# Design review: a minibinder against SdhE

The starting design is a 79-residue, three-helix minibinder directed at SdhE, an FAD assembly factor from Gammaproteobacteria.

Starting design: SSAFAAFLRRGRPRNRRELERDLRFLRRVRRFILEDLENMYASDEPDSEEKERHIRQYKMYLRETEEAIRETERALRRA

Target: MAQDSRIPGDLQKIYWRSRRGMLELDLLLVPFTLEAYAGLSPADQLRYRQLLECEDQDLFAWLMRREAAADRQPLIDRILAHNSARSEKAD

Co-folded model of the target and the binder:
Amino acid sequence: MAQDSRIPGDLQKIYWRSRRGMLELDLLLVPFTLEAYAGLSPADQLRYRQLLECEDQDLFAWLMRREAAADRQPLIDRILAHNSARSEKAD
Amino acid sequence: SSAFAAFLRRGRPRNRRELERDLRFLRRVRRFILEDLENMYASDEPDSEEKERHIRQYKMYLRETEEAIRETERALRRA
């Protein structure tokens, strides 16, 4: 995408929190932050911000190893679904 | 990172279908890295040393991904 774009100011902090330094997690979390977060309900936005407070190993277990996430499962499922839809549109 | 590195260095021969799947995935990874580099350059975050470290890391990922793409393309020409 060769354009001069800015991340909106209210999204900047969430964007940097979604960057975990593990490419596997960044691939899932960063596009969700930039493309889906604004469309979430306020309650789901809060749940997402709380999810980003979790440790990398928990996020990895839920997103990459598909371990059960209990009450976080609906949000985990939405992140994974966003990635699947995004990968189907690649190319 | 180690799971991605393990994917890139699977070691066994791959058939044409596997190679095509891997190539599509690697191209998606390359596109993500390029887009996120632009996002980092566009970010207003203040710590330029930390930001530069993230950029350097992603440039390294880009080199690894492009090498894997070339290896996969070469393998497809032989498949």

All structures are predicted, and every effect comes from comparing computed interfaces rather than from measurement.

Binder helix 2 lies across the target. Its F32 rests against target L23, D26, L27, V30 and P31, while its D36 forms a salt bridge with target R19 and a hydrogen bond with target Y15. Binder M40, S43, E45, K51 and H54 gather around target W16. In helix 1, binder A3 and F4 make backbone hydrogen bonds with target E24.

## Design 1

F32Y/Y61V causes a large predicted loss. Binder F32 gains a hydroxyl within a mostly nonpolar patch, and binder Y61 in helix 3 gives up the ring that meets target L23. The variant cannot be placed reliably, so its contacts are unknown. Burying a polar group or shortening the side chain could each be costly.

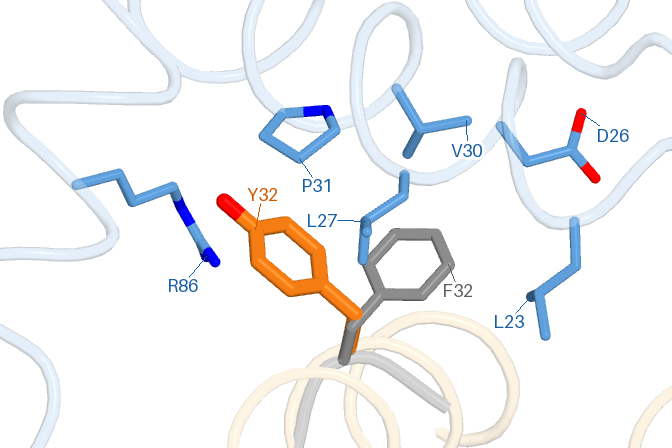
F32Y overlaid on the parent pose, with the old side chain gray, the new one orange, and target L23, D26, L27, V30, P31 and R86 blue. Only one of the repeated predictions is pictured each time, with dashes for its possible hydrogen bonds; the text follows the consensus of the predictions, so the two can differ.

## Design 2

With S43K/Q57T, predicted affinity decreases sharply. In the parent sequence, loop residue S43 hydrogen-bonds to target Q12 and W16, whereas binder Q57 only grazes target G21. No dependable pose emerges. A long, charged lysine may fit badly in the serine's place, though the two edits are not separated.

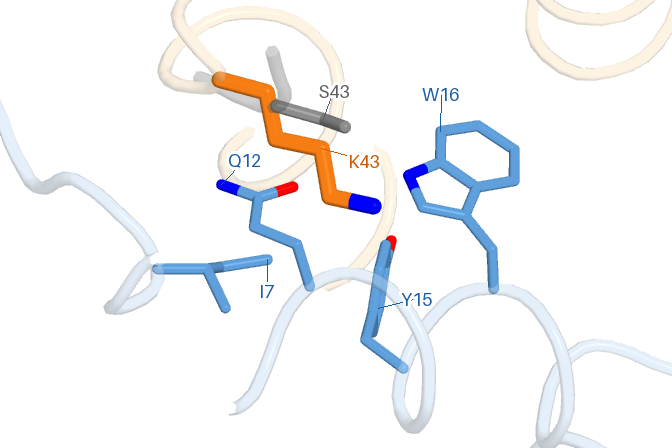
S43K superimposed on the parent pose, beside target I7, Q12, Y15 and W16.

## Design 3

E18G/E35N/E73R/R74E is a much poorer predicted binder, and its placement is uncertain. Of these binder residues, only E35 has a steady contact beforehand, a salt bridge with target R86. That hardly explains so large a loss. Glycine in helix 2 and two charge reversals in helix 3 might also unsettle the binder's fold.

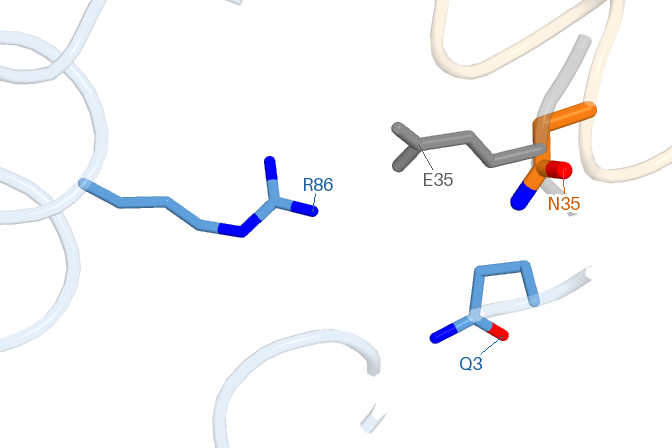
E35N with target Q3 and R86.

## Design 4

The modelled interface deteriorates badly with A3R/F4D/R31N/H54M, leaving no trustworthy pose. Binder A3 and F4 originally lie against target E24 and L23, binder H54 meets target W16, and binder R31 skims target A90. An aspartate beside the target's leucine and glutamate is a plausible liability, but any of the four edits may contribute.

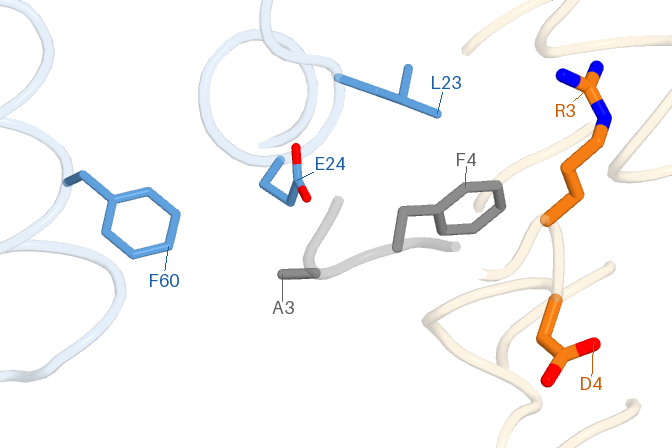
A3R/F4D overlaid on the parent pose, near target L23, E24 and F60.

## Design 5

R28M/R31N/N39H/Y58F is expected to be a far weaker binder. The edits alter binder R28 and R31 near target A90, enlarge binder N39 against target I7 and Y15, and remove the hydroxyl linking binder Y58 to target D26. Without a reliable pose for the variant, the cause stays unresolved.

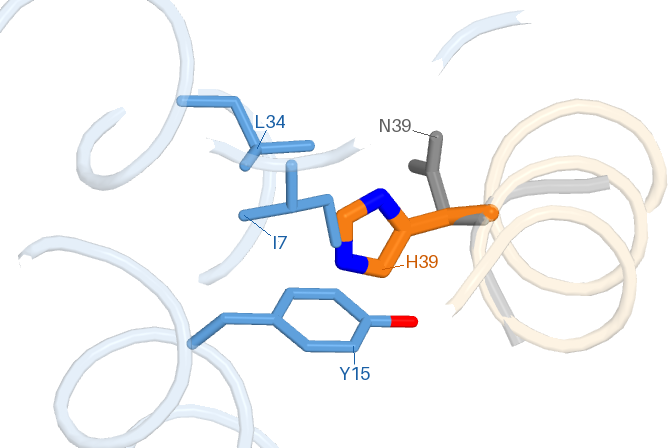
N39H placed on the parent pose, with target I7, Y15 and L34.

## Design 6

E38M/M40I leaves predicted affinity about the same. Binder position 38 makes no lasting contact either way. Binder I40 keeps methionine's contact with target R19 but loses target W16. Elsewhere, hydrogen bonds to target W16 and R19 appear as others to target E24 and Q12 vanish, perhaps balancing out. Neither edit is kept.

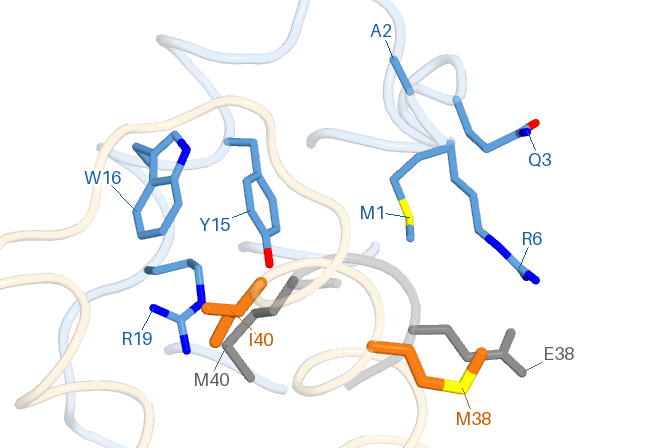
E38M/M40I with target residues including R6, Y15, W16 and R19.

## Design 7

A large predicted loss follows E35P/E45K/K51R/Y58K, with no settled pose. In the parent sequence, E35 pairs with target R86, E45 and K51 flank target W16, and Y58 contacts target R19 and D26. Proline may distort helix 2, and added positive charge near target R19 may be repelled.

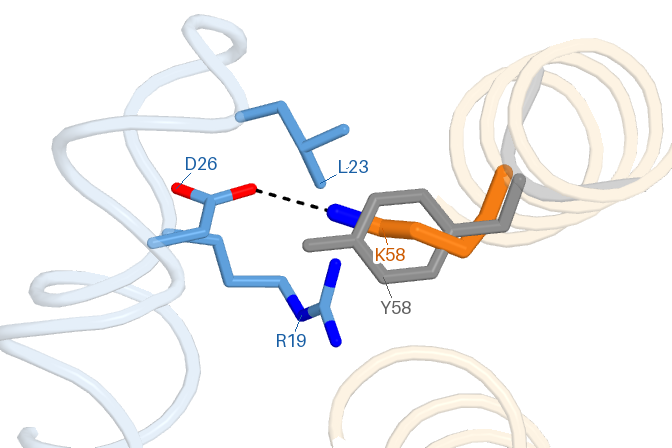
Y58K beside target R19, L23 and D26.

## Design 8

N39F/E45Y/H54L/Y61I makes a much poorer predicted binder. Binder F39 keeps target Y15 but trades target I7 for L34, while binder Y45 and L54 still meet target W16. Binder I61 scarcely reaches target L23, and binder I33 and A3 lose their contacts with target L23 and E24, respectively. Thinner coverage of that patch may outweigh the added nonpolar surface elsewhere.

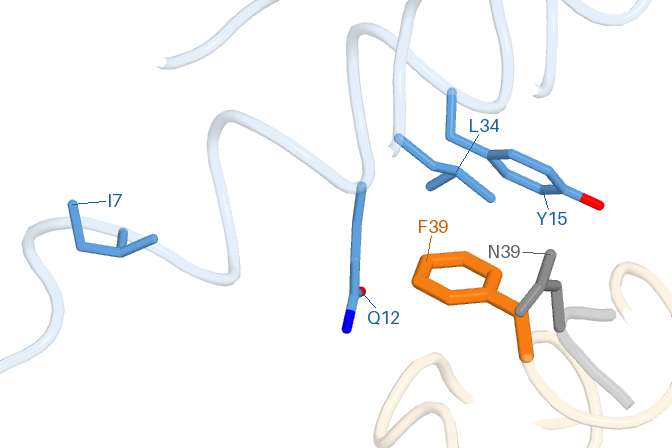
N39F among target I7, Q12, Y15 and L34.

## Design 9

With E38Q/E45D, the modelled interface fares about as well as before. Binder position 38 remains unengaged, and the shorter D45 only brushes target Q12 and W16, where E45 lay against the tryptophan. That glutamate contact therefore seems to contribute little. The starting design remains the parent sequence.

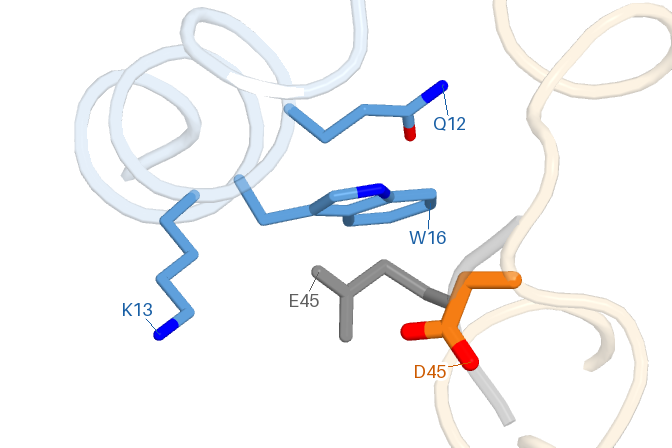
E45D near target Q12, K13 and W16.

## Design 10

N39V increases predicted affinity. Binder V39 retains the contacts with target I7 and Y15 and adds target S5. A compact nonpolar side chain probably suits the isoleucine and aromatic ring better than an amide does. Binder F32 and E35 also pick up target M1. The gain comes despite losing the salt bridge from binder E35 to target R86 and the hydrogen bond from binder S43 to target Q12, so neither appears essential. N39V enters the parent sequence.

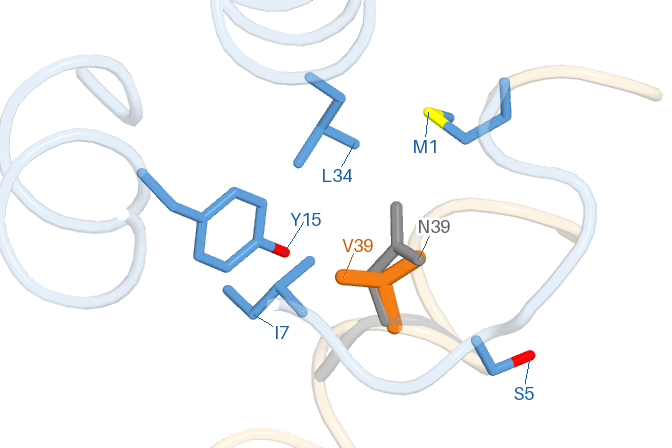
N39V with target M1, S5, I7, Y15 and L34.

## Design 11

S2P/V39D decreases predicted affinity steeply. Binder P2 loses serine's faint contact with target E24. Binder D39 replaces valine's packing with a salt bridge to target R6 and a hydrogen bond to target Y15, but lies near the like-charged target D4, and the pose shifts. The new polar contacts may be poor compensation for charging a site that suits valine, although the proline could share the blame.

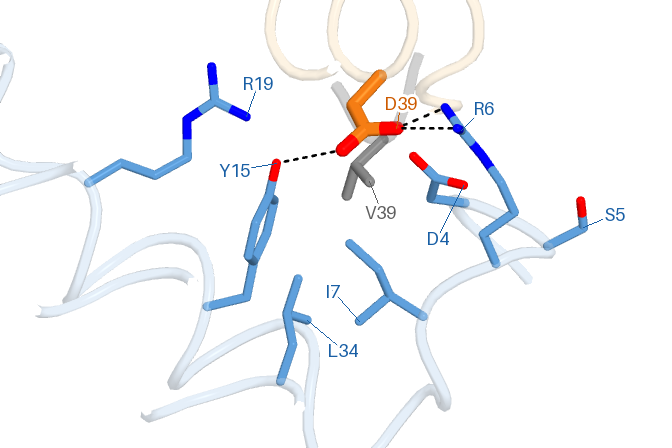
V39D with target residues including D4, R6, I7 and Y15.

## Design 12

S1V/V29I/F32D/K51V is expected to bind far more weakly, and has no reliable placement. In the parent sequence, S1 hydrogen-bonds to target E24, V29 meets target L27, and K51 meets target W16. The likeliest culprit is F32D, which removes a broadly packed ring and would put negative charge among nonpolar residues beside target D26. Its effect is not isolated.

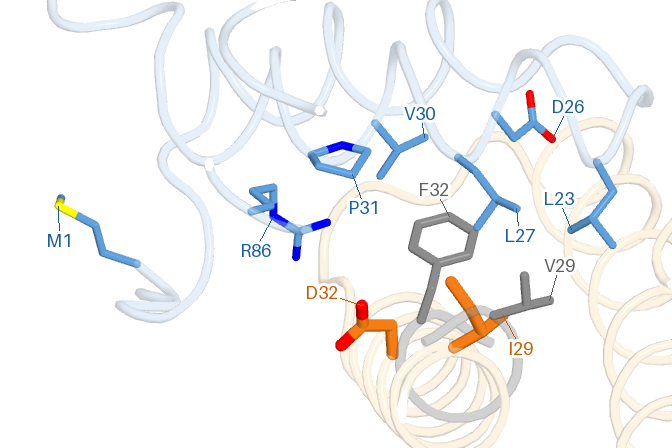
V29I/F32D overlaid on the parent pose, with target residues including L23, D26, L27, V30 and P31.

## Design 13

The modelled interface deteriorates greatly with R24T/E35A/V39L/M40G. Binder T24 loses a salt bridge to target D91, and binder A35 loses target M1. Binder L39 keeps only target I7 of valine's partners, suggesting that shape matters as well as hydrophobicity. Binder G40 gives up target W16 and R19 and may loosen helix 2. These losses probably add up.

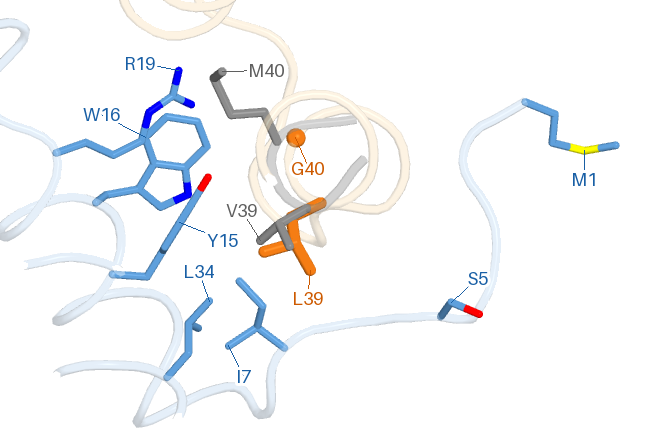
V39L/M40G with target residues including I7, Y15, W16 and R19.

## Design 14

A5L/E45H brings a predicted gain. Binder position 5 has no steady contact before or after, and binder H45 lies against target W16 as glutamate did. New hydrogen bonds join binder S2 to target E24 and the backbone of binder D44 to target W16. Histidine's ring may seat the loop better on the tryptophan, but leucine could help indirectly. Both edits are carried forward.

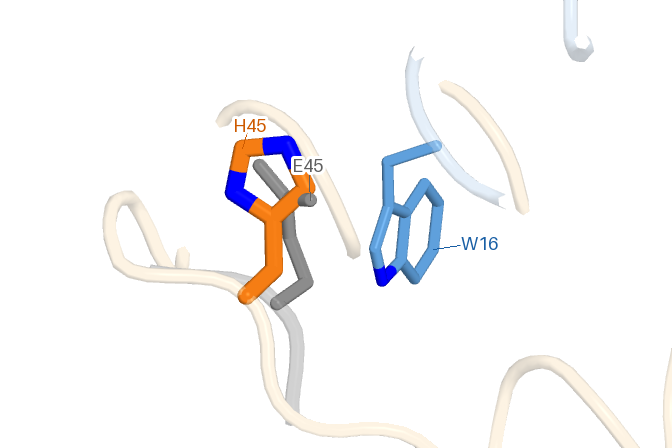
E45H beside target W16.

## Design 15

A42V/K51M is a poorer predicted binder. Binder A42 sits against target S5 and R6, yet the larger valine makes only marginal contact with them. Binder M51 loses lysine's contact with target W16, and the hydrogen bond from binder S2 to target E24 disappears. Looser packing on both sides of the loop may account for the loss.

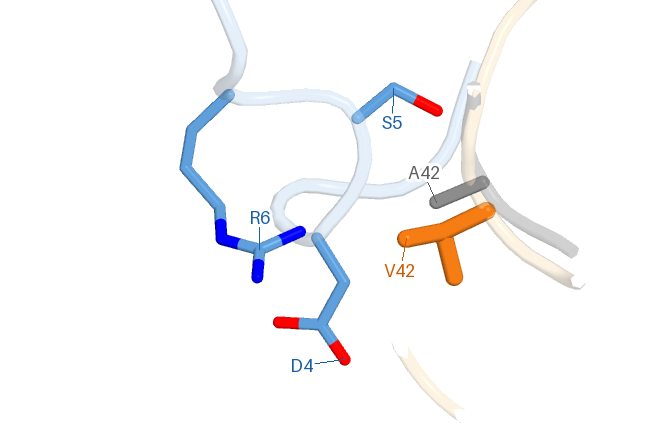
A42V near target D4, S5 and R6.

## Design 16

The modelled interface improves with D44P/Y61W. Binder P44 keeps the backbone hydrogen bond to target W16 and rests against target Q12 instead of hydrogen-bonding to it. Binder Y61 touched target L23 and hydrogen-bonded to the backbone of target G21; tryptophan gives up that bond but spreads over target G21, M22 and L23. Broader packing, a stiffer loop or both may outweigh the contacts lost by binder S2 and Q57. Both edits join the parent sequence.

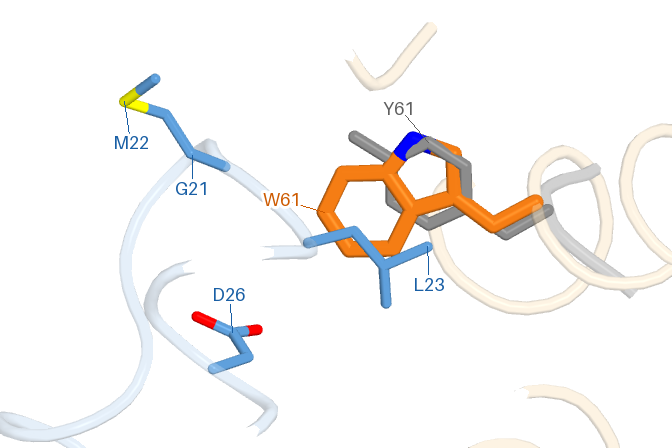
Y61W with target G21, M22, L23 and D26.

## Design 17

F4M/S43N/H54S/Y58A is expected to be a stronger binder. Binder M4 keeps its contacts with target E24 and exchanges target M64 for L23 and L27. Where binder S43 lay against target W16, N43 hydrogen-bonds to target Q12 and the backbone of target S5 and I7. An amide both donates and accepts hydrogen bonds, which plausibly suits this exposed backbone.

Binder S54 replaces histidine's packing against target W16 and R19 with a hydrogen bond to that arginine. Binder A58 loses tyrosine's hydrogen bonds to target R19 and D26, so these appear dispensable here. No single edit can take the credit, and all four are kept.

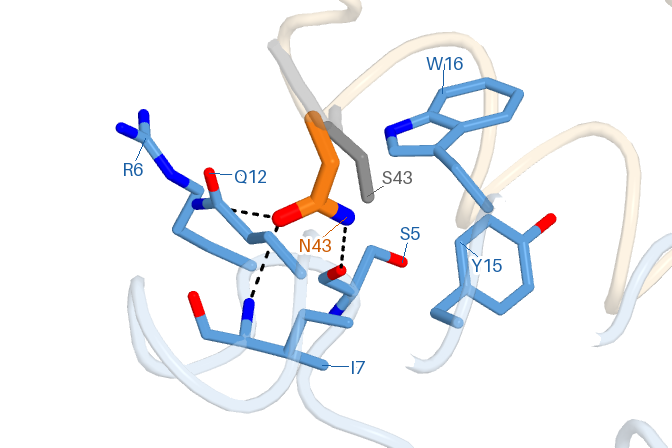
S43N among target S5, R6, I7, Q12, Y15 and W16.

## The best design

Design 17 is the best overall, carrying F4M/A5L/N39V/S43N/D44P/E45H/H54S/Y58A/Y61W. It is a far better predicted binder than the starting design, and its interface is modelled with confidence.

Final sequence: SSAMLAFLRRGRPRNRRELERDLRFLRRVRRFILEDLEVMYANPHPDSEEKERSIRQAKMWLRETEEAIRETERALRRA

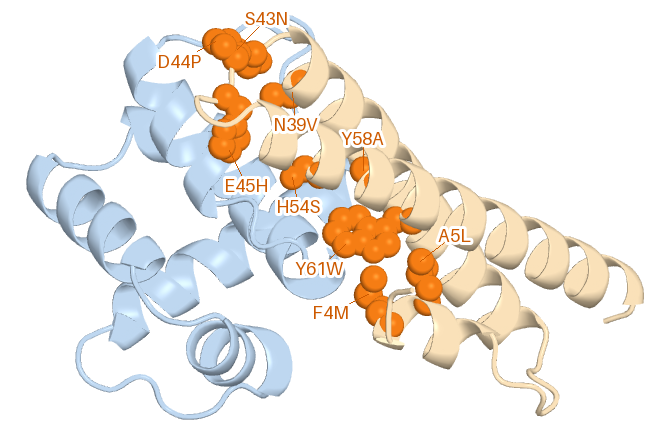
The whole final complex, with the target pale blue, the binder pale orange and side chains that differ from the start as orange spheres.

## What SdhE wants from a binder

The predictions favor nonpolar cover over the target patch around L23 and L27. Binder F32 is central, supported by M4, L5 and V29, while a large aromatic at binder position 61 extends the cover to target G21 and M22.

Around target Y15 and R19, they favor a compact hydrophobic residue at binder position 39, where valine is the only edit shown to help by itself. Binder D36 supplies a salt bridge and a hydrogen bond, though it is never varied. Binder position 40 accommodates methionine or isoleucine.

Near target Q12 and W16, the favored binder loop has a hydrogen-bonding amide at 43, proline at 44 and histidine at 45, flanked by a small A42 and by K51.

The predictions argue against acidic residues at binder positions 4, 32 and 39, larger side chains at 39, lysine at 43, valine or isoleucine at 61, and glycine or proline within helix 2. Each of these warnings is inferred from designs with several edits, so none is established on its own.